# Side-chain swaps in a minibinder against a Bacteroidota acyltransferase

Target acyltransferase, possibly a single domain: MSDWIQSKFRPKLLRLAGVKIGKSHIGQGVIFDSLYPEDIEIGNKTAITFRCVIITHFMEPLPNGERDYVRGKVKIGDYVFIGAHTLITKPVTIGDYSIVAAGSVVTKDIPPCEVWGGVPAKFIKKRELDMSCINN

Starting 88-residue minibinder: DEQEEEDLLDIARDFSLVAKRMKKEKKAAGGEVEELDSEEQFEASFKAFLKLAKKEFDEDEIKFLKRVFKKLQALEKKTGSFSFLFSQ

The target site has a helical face, where hydrophobic W4, I5, F9, L13, L14, L16 and A17 lie among positively charged R10, K12 and R15. Target loops add Q28, G29, S34 and R51.

Every structure here, and every gain, loss or tie, is a computational estimate rather than a measurement. Each mutant is built from and compared with the template, the best design so far. Residues belong to the binder unless marked as the target's.

## K23->R, E32->K, E35->K and F64->E

After these swaps, how well does the binder bind?

Prediction: Probably better than before, and this mutant becomes the template. In helix 3, F64 lies against target W4, I5 and F9, while E64 keeps only target W4. I11 picks up target I5, and E56 packs against target R15. The other swapped positions make no steady contact, so the cause of the gain is unclear.

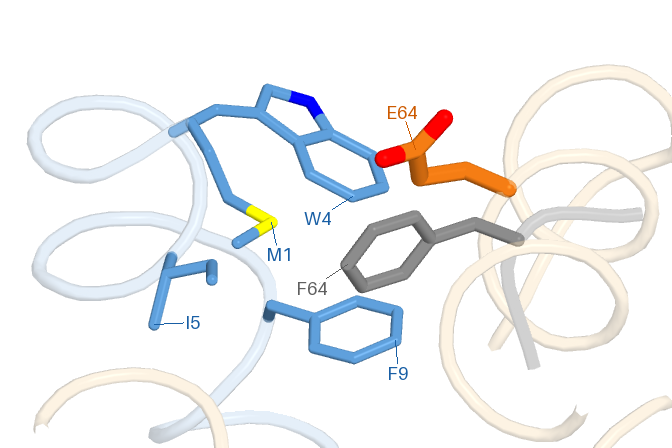
F64->E beside target W4, I5 and F9, with the old side chain gray, the new one orange and target residues blue. These views use one predicted model apiece and draw its polar contacts as dashes; the text counts only contacts that most of the models share.

## F49->Y, L52->F, E61->L and V68->M

Is this mutant a poorer binder than the template?

Prediction: Yes, far poorer. Y49 and F52 preserve their helix 2 contacts, and M68 adds packing. However, L61 trades salt bridges with target K8 and K12 for contact with target W4, and E56 loses its bridge to target R15. The lost charge pairs may outweigh the added hydrophobic contact.

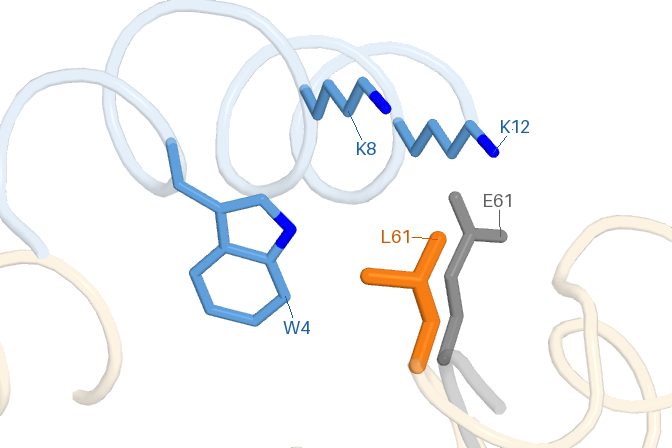
E61->L with target W4, K8 and K12.

## R21->Y and E64->K

What's the verdict on this pair?

Prediction: Unfavourable, with weaker binding expected. R21 in helix 1 hydrogen-bonds to the backbone of target L16 and rests on target A17, whereas tyrosine only grazes target L16. K64 adds contact with target F9, but F49 loses target L16. Either swap could be responsible.

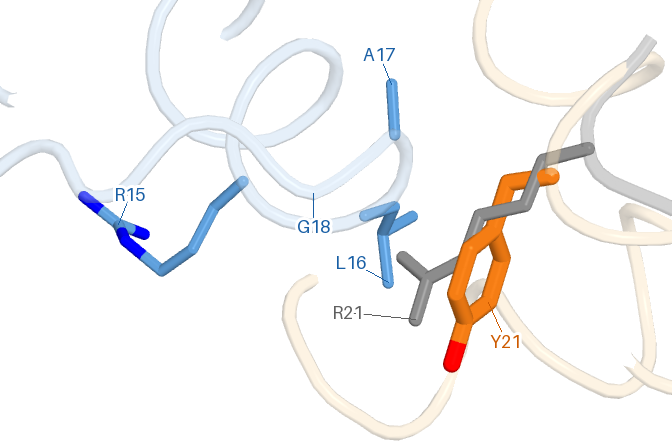
R21->Y near target R15, L16, A17 and G18.

## L17->A and F57->M

How well does the binder bind with these swaps?

Prediction: Probably less well. The short A17 gives up leucine's contact with target S34. In the loop after helix 2, F57 spans target F9, K12, L13 and L16, and methionine misses the last of these. Reduced packing at either position could explain the decline.

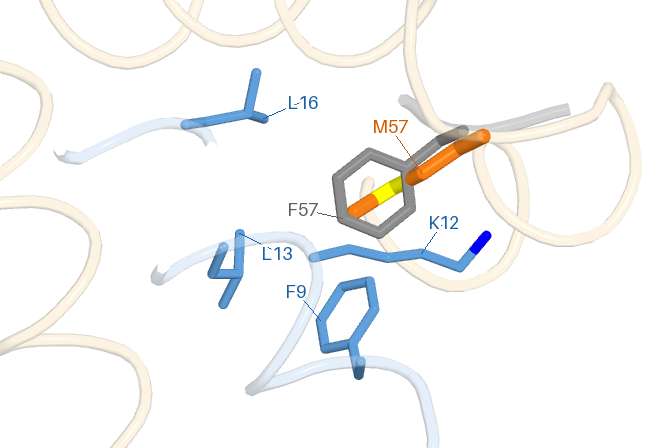
F57->M among target F9, K12, L13 and L16.

## D10->Q, I11->L, K20->N and E56->T

Does this mutant bind more poorly than the template?

Prediction: Yes, much more poorly. Neutral Q10 and T56 forfeit salt bridges to target R10 and R15, respectively. L11 only brushes target I5 and L13, where isoleucine packs, and N20 loses a marginal contact. Removing both acids is a likely cause, though no swap is isolated.

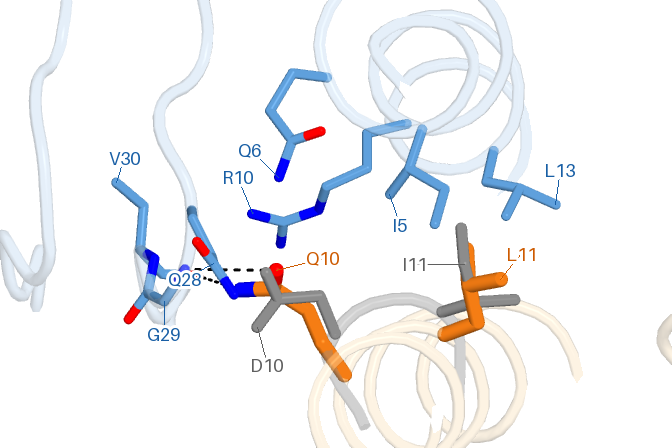
D10->Q and I11->L with target I5, R10, L13 and G29.

## E6->L and I11->F

What's the verdict on these helix 1 swaps?

Prediction: Neutral, with binding about unchanged, so the template stays. L6 sits more closely against target Q28 than glutamate does, while F11 keeps target L13 but loses target I5. Small gains and losses may cancel.

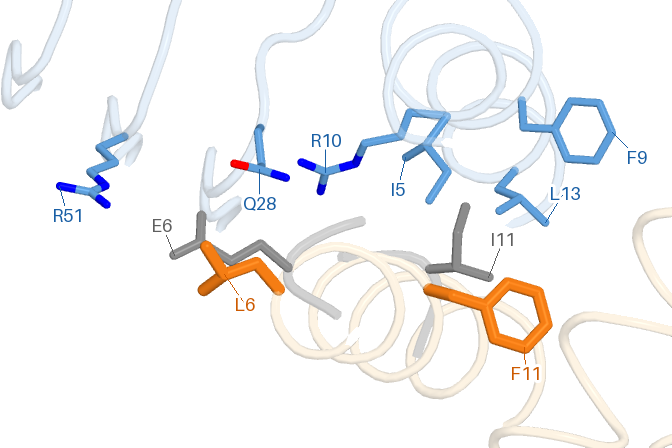
E6->L and I11->F with target I5, L13, Q28 and R51.

## D10->A and R21->L

After these swaps, how well does the binder bind?

Prediction: Probably far less well. Alanine lacks the carboxylate with which D10 pairs with target R10 and hydrogen-bonds to the backbone of target G29. L21 still touches target A17, but its side chain cannot bond to the backbone of target L16. D7 also loses contacts, suggesting that helix 1 is less securely held.

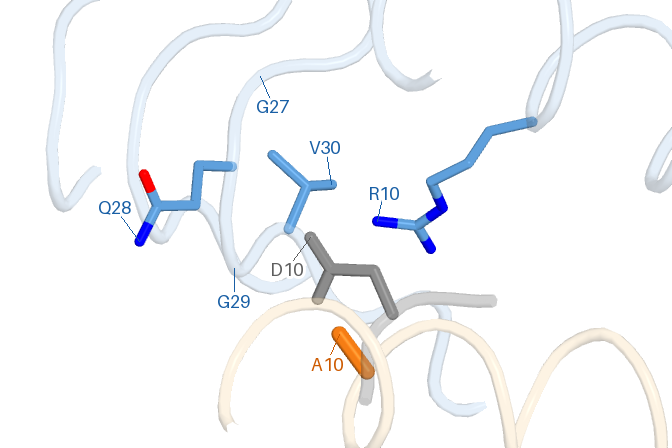
D10->A beside target R10, Q28 and G29.

## D14->E, L17->V, R21->E and E56->D

Is this mutant a poorer binder than the template?

Prediction: Yes, by a wide margin. Its placement is too uncertain to read new contacts. In the template, D14 and E56 pair with target R10 and R15, L17 meets target S34, and R21 bonds to the target backbone. Altered side-chain reach or the charge reversal at 21 might disrupt this arrangement.

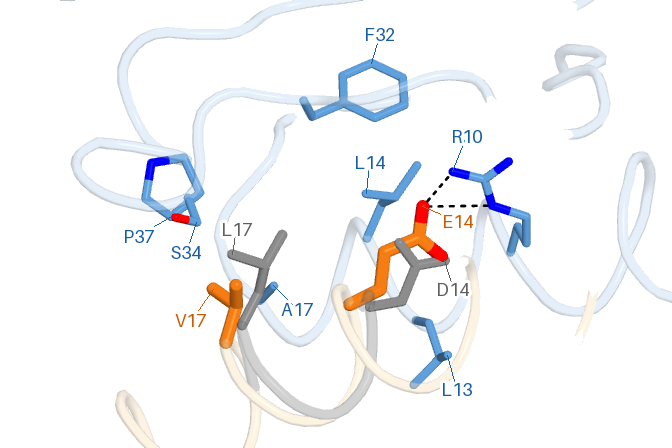
D14->E and L17->V with target R10, L13, L14 and S34.

## E6->R and R21->D

What's the verdict on these charge reversals?

Prediction: Strongly unfavourable, with much weaker binding expected. R6 packs against target Q28 but puts a positive charge near target R51. D21 loses the bond to the backbone of target L16, whose carbonyl needs a donor that aspartate lacks. Both effects plausibly contribute.

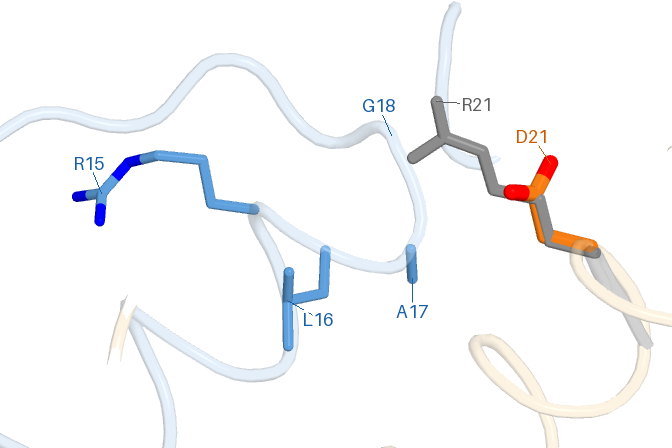
R21->D near target R15, L16, A17 and G18.

## D7->P, D10->R, I11->A and L65->F

How well does the binder bind after these swaps?

Prediction: Probably far less well, and no reliable bound arrangement emerges. Proline may distort helix 1, arginine puts a like charge where D10 pairs with target R10, and alanine shortens a side chain that meets target I5 and L13. The effect of enlarging L65, which touches target F9, is unknown.

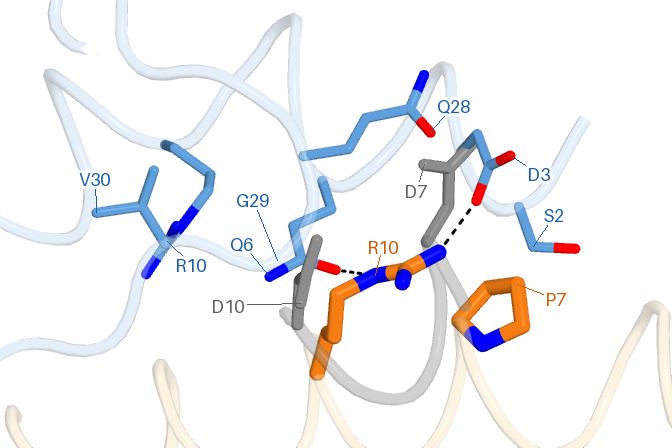
D7->P and D10->R with target S2, R10, Q28 and G29.

## Q3->L and A53->V

Is this mutant a weaker binder than the template?

Prediction: Yes, weaker. Near the N-terminus, L3 meets target I5 and gives up a backbone hydrogen bond to target Q28, which bonds to E4 instead. V53, like alanine, hardly reaches target L16. I11 loses target L13, but the contacts offer no clear explanation.

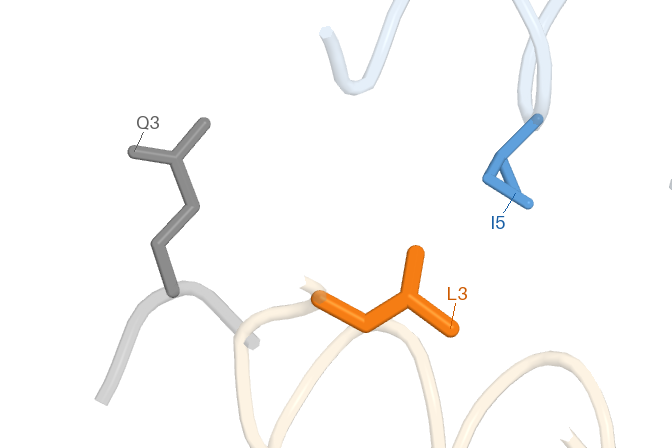
Q3->L beside target I5, with the old binder laid onto the new pose.

## D10->N and E56->Y

What's the verdict on this pair?

Prediction: Very unfavourable, with far weaker binding expected. N10 keeps the hydrogen bond to target G29, and Y56 keeps its backbone bond to target K12, yet the salt bridges to target R10 and R15 vanish. Hydrogen bonds alone seem unable to replace the charge pairs, although lost packing on target L13 may also matter.

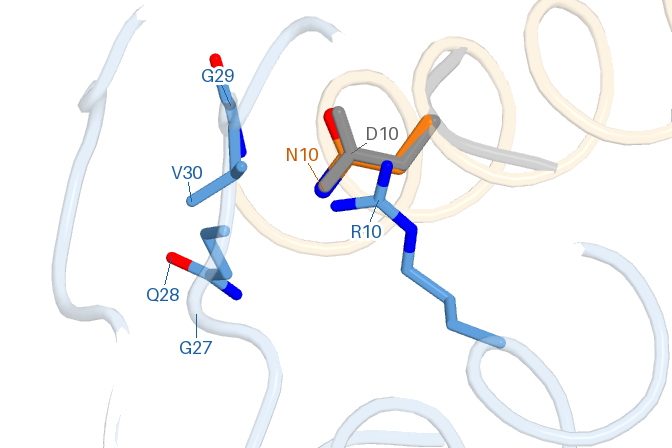
D10->N beside target R10, Q28 and G29.

## Q3->S and R21->M

After these swaps, how well does the binder bind?

Prediction: Probably about as well as before, and the template stays. S3 keeps the backbone bond to target Q28 and adds another through its side chain. M21 loses arginine's bond to target L16. Either that bond is dispensable or serine compensates.

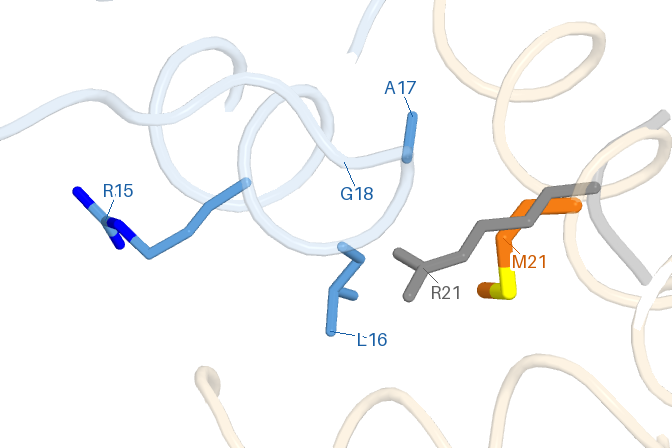
R21->M near target R15, L16, A17 and G18.

## L52->I and S81->L

Is this mutant a poorer binder than the template?

Prediction: No, a better one, and both swaps carry forward. I52 touches target L16 less than leucine does, and position 81 in helix 4 has no steady target contact before or after. K24 gains a hydrogen bond to the backbone of target L35, but the swapped residues' own contacts do not explain the gain.

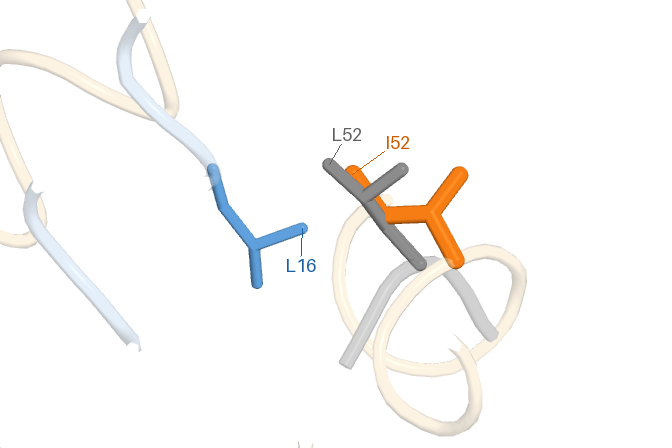
L52->I beside target L16.

## Q3->Y and E76->L

What's the verdict on these swaps?

Prediction: Favourable, with binding expected to improve, so this becomes the template. Y3 exchanges hydrogen bonds with target S2 and Q28 for packing on target W4 and I5, while E4 bonds to target Q28. An aromatic ring may suit this hydrophobic patch, though L76, with no steady contact, could help indirectly.

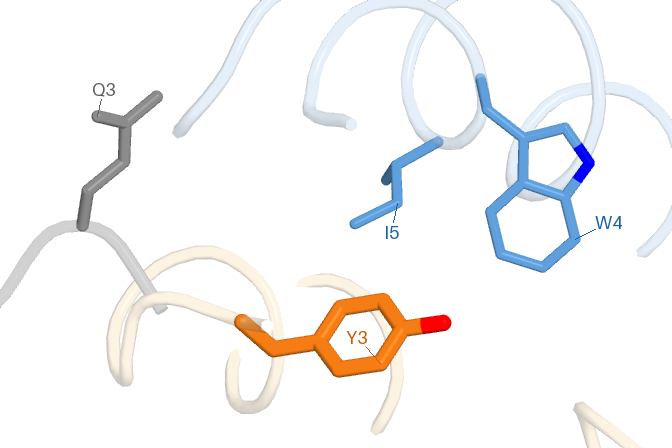
Q3->Y beside target W4 and I5, with the old binder laid onto the new pose.

## E56->K and E61->Y

How well does the binder bind with these swaps?

Prediction: Probably far less well. K56 loses the salt bridge to target R15 and merely skims target L16. Y61 lies against target F9 and K12 but cannot pair with the lysine's charge as glutamate does. This positive patch appears to prefer acidic partners.

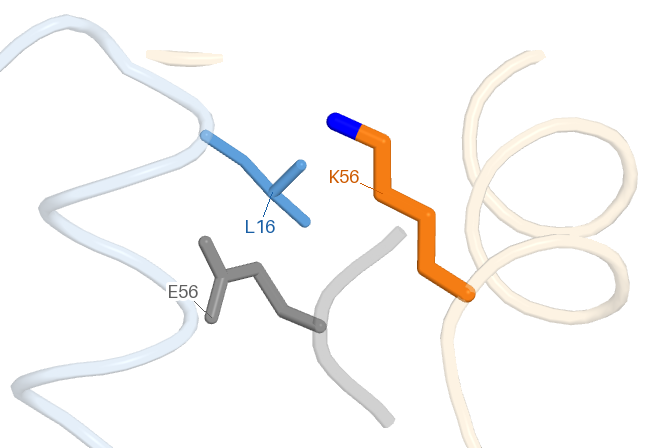
E56->K beside target L16, with the old binder laid onto the new pose.

## R21->M, F49->N, I52->E and E56->M

Does this mutant bind more poorly than the template?

Prediction: Yes, far more poorly. Small, polar N49 loses phenylalanine's packing on target L13 and L16, and M56 touches target R15 without a salt bridge. E52 stays marginal, and M21 loses its bond to the target backbone. Since M21 appears in an earlier tie, the helix 2 swaps are likelier causes.

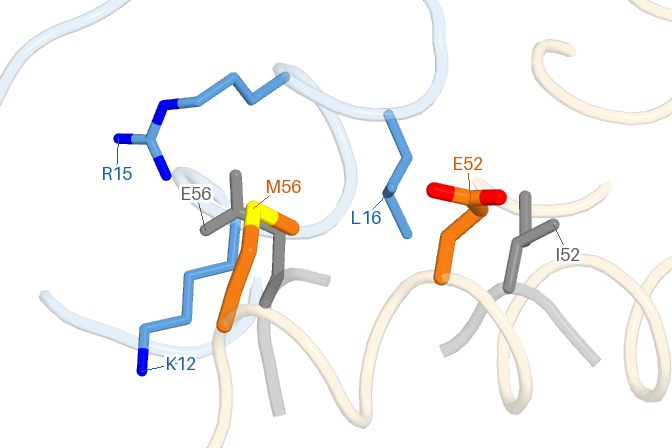
I52->E and E56->M with target K12, R15 and L16.

## E4->N and D10->Q

What's the verdict on these acid-to-amide swaps?

Prediction: Strongly unfavourable, with much weaker binding expected. N4 drops the hydrogen bond to target Q28. Q10 bonds to the backbone of target G29 and V30 but loses the salt bridge to target R10. This again points to the charge at 10, though N4 may share the cost.

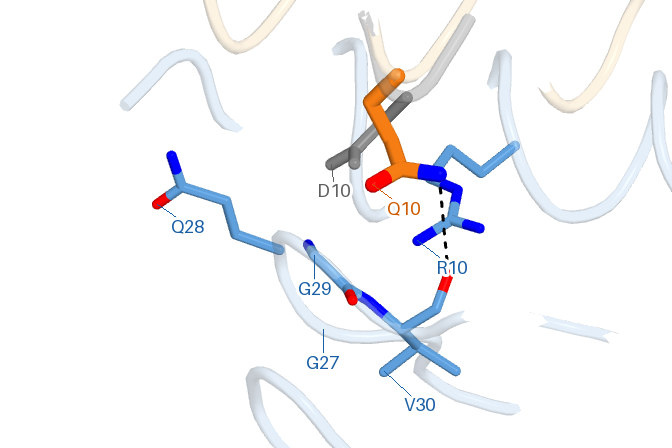
D10->Q beside target R10, G29 and V30.

## The overall best design

The best design carries Q3->Y, K23->R, E32->K, E35->K, L52->I, F64->E, E76->L and S81->L. It is predicted to bind far better than the start, with a confidently modelled interface.

Final sequence: DEYEEEDLLDIARDFSLVAKRMRKEKKAAGGKVEKLDSEEQFEASFKAFLKIAKKEFDEDEIKELKRVFKKLQALLKKTGLFSFLFSQ

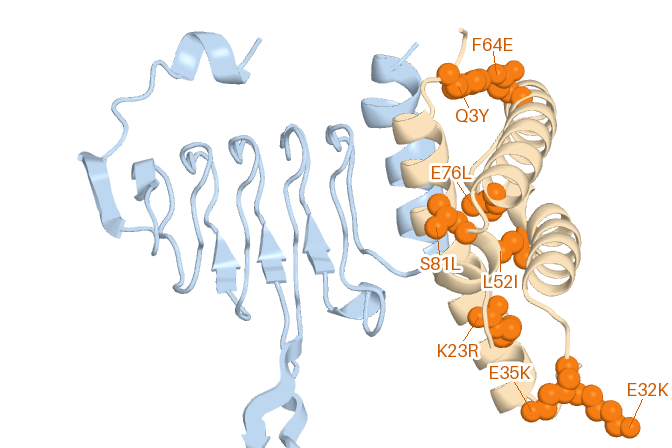
The final complex, with the target pale blue, the binder pale orange and side chains that differ from the start as orange spheres.

## What this target wants from a binder

The predictions favor acids facing the target's positive residues: D10 and D14 at target R10, E56 at target R15, and E61 at target K12. Every mutant that replaces one of these fares far worse, though always alongside other swaps. The evidence is strongest for D10 and E56.

They also favor hydrophobic cover for the helical face. I11, V18, F49, F57, L65 and V68 together cover target F9, L13 and L16, and aromatic Y3 reaches target W4 and I5. At the edge, L17 meets target S34 and R21 donates a hydrogen bond to the target backbone, although methionine at 21 is tolerated alongside S3.

The predictions argue against neutralizing or reversing the interface acids, even in exchange for extra packing. They also disfavor mutants with an acid at 21, a positive charge near target R51, proline in helix 1, or smaller side chains at 11, 17, 49 and 57.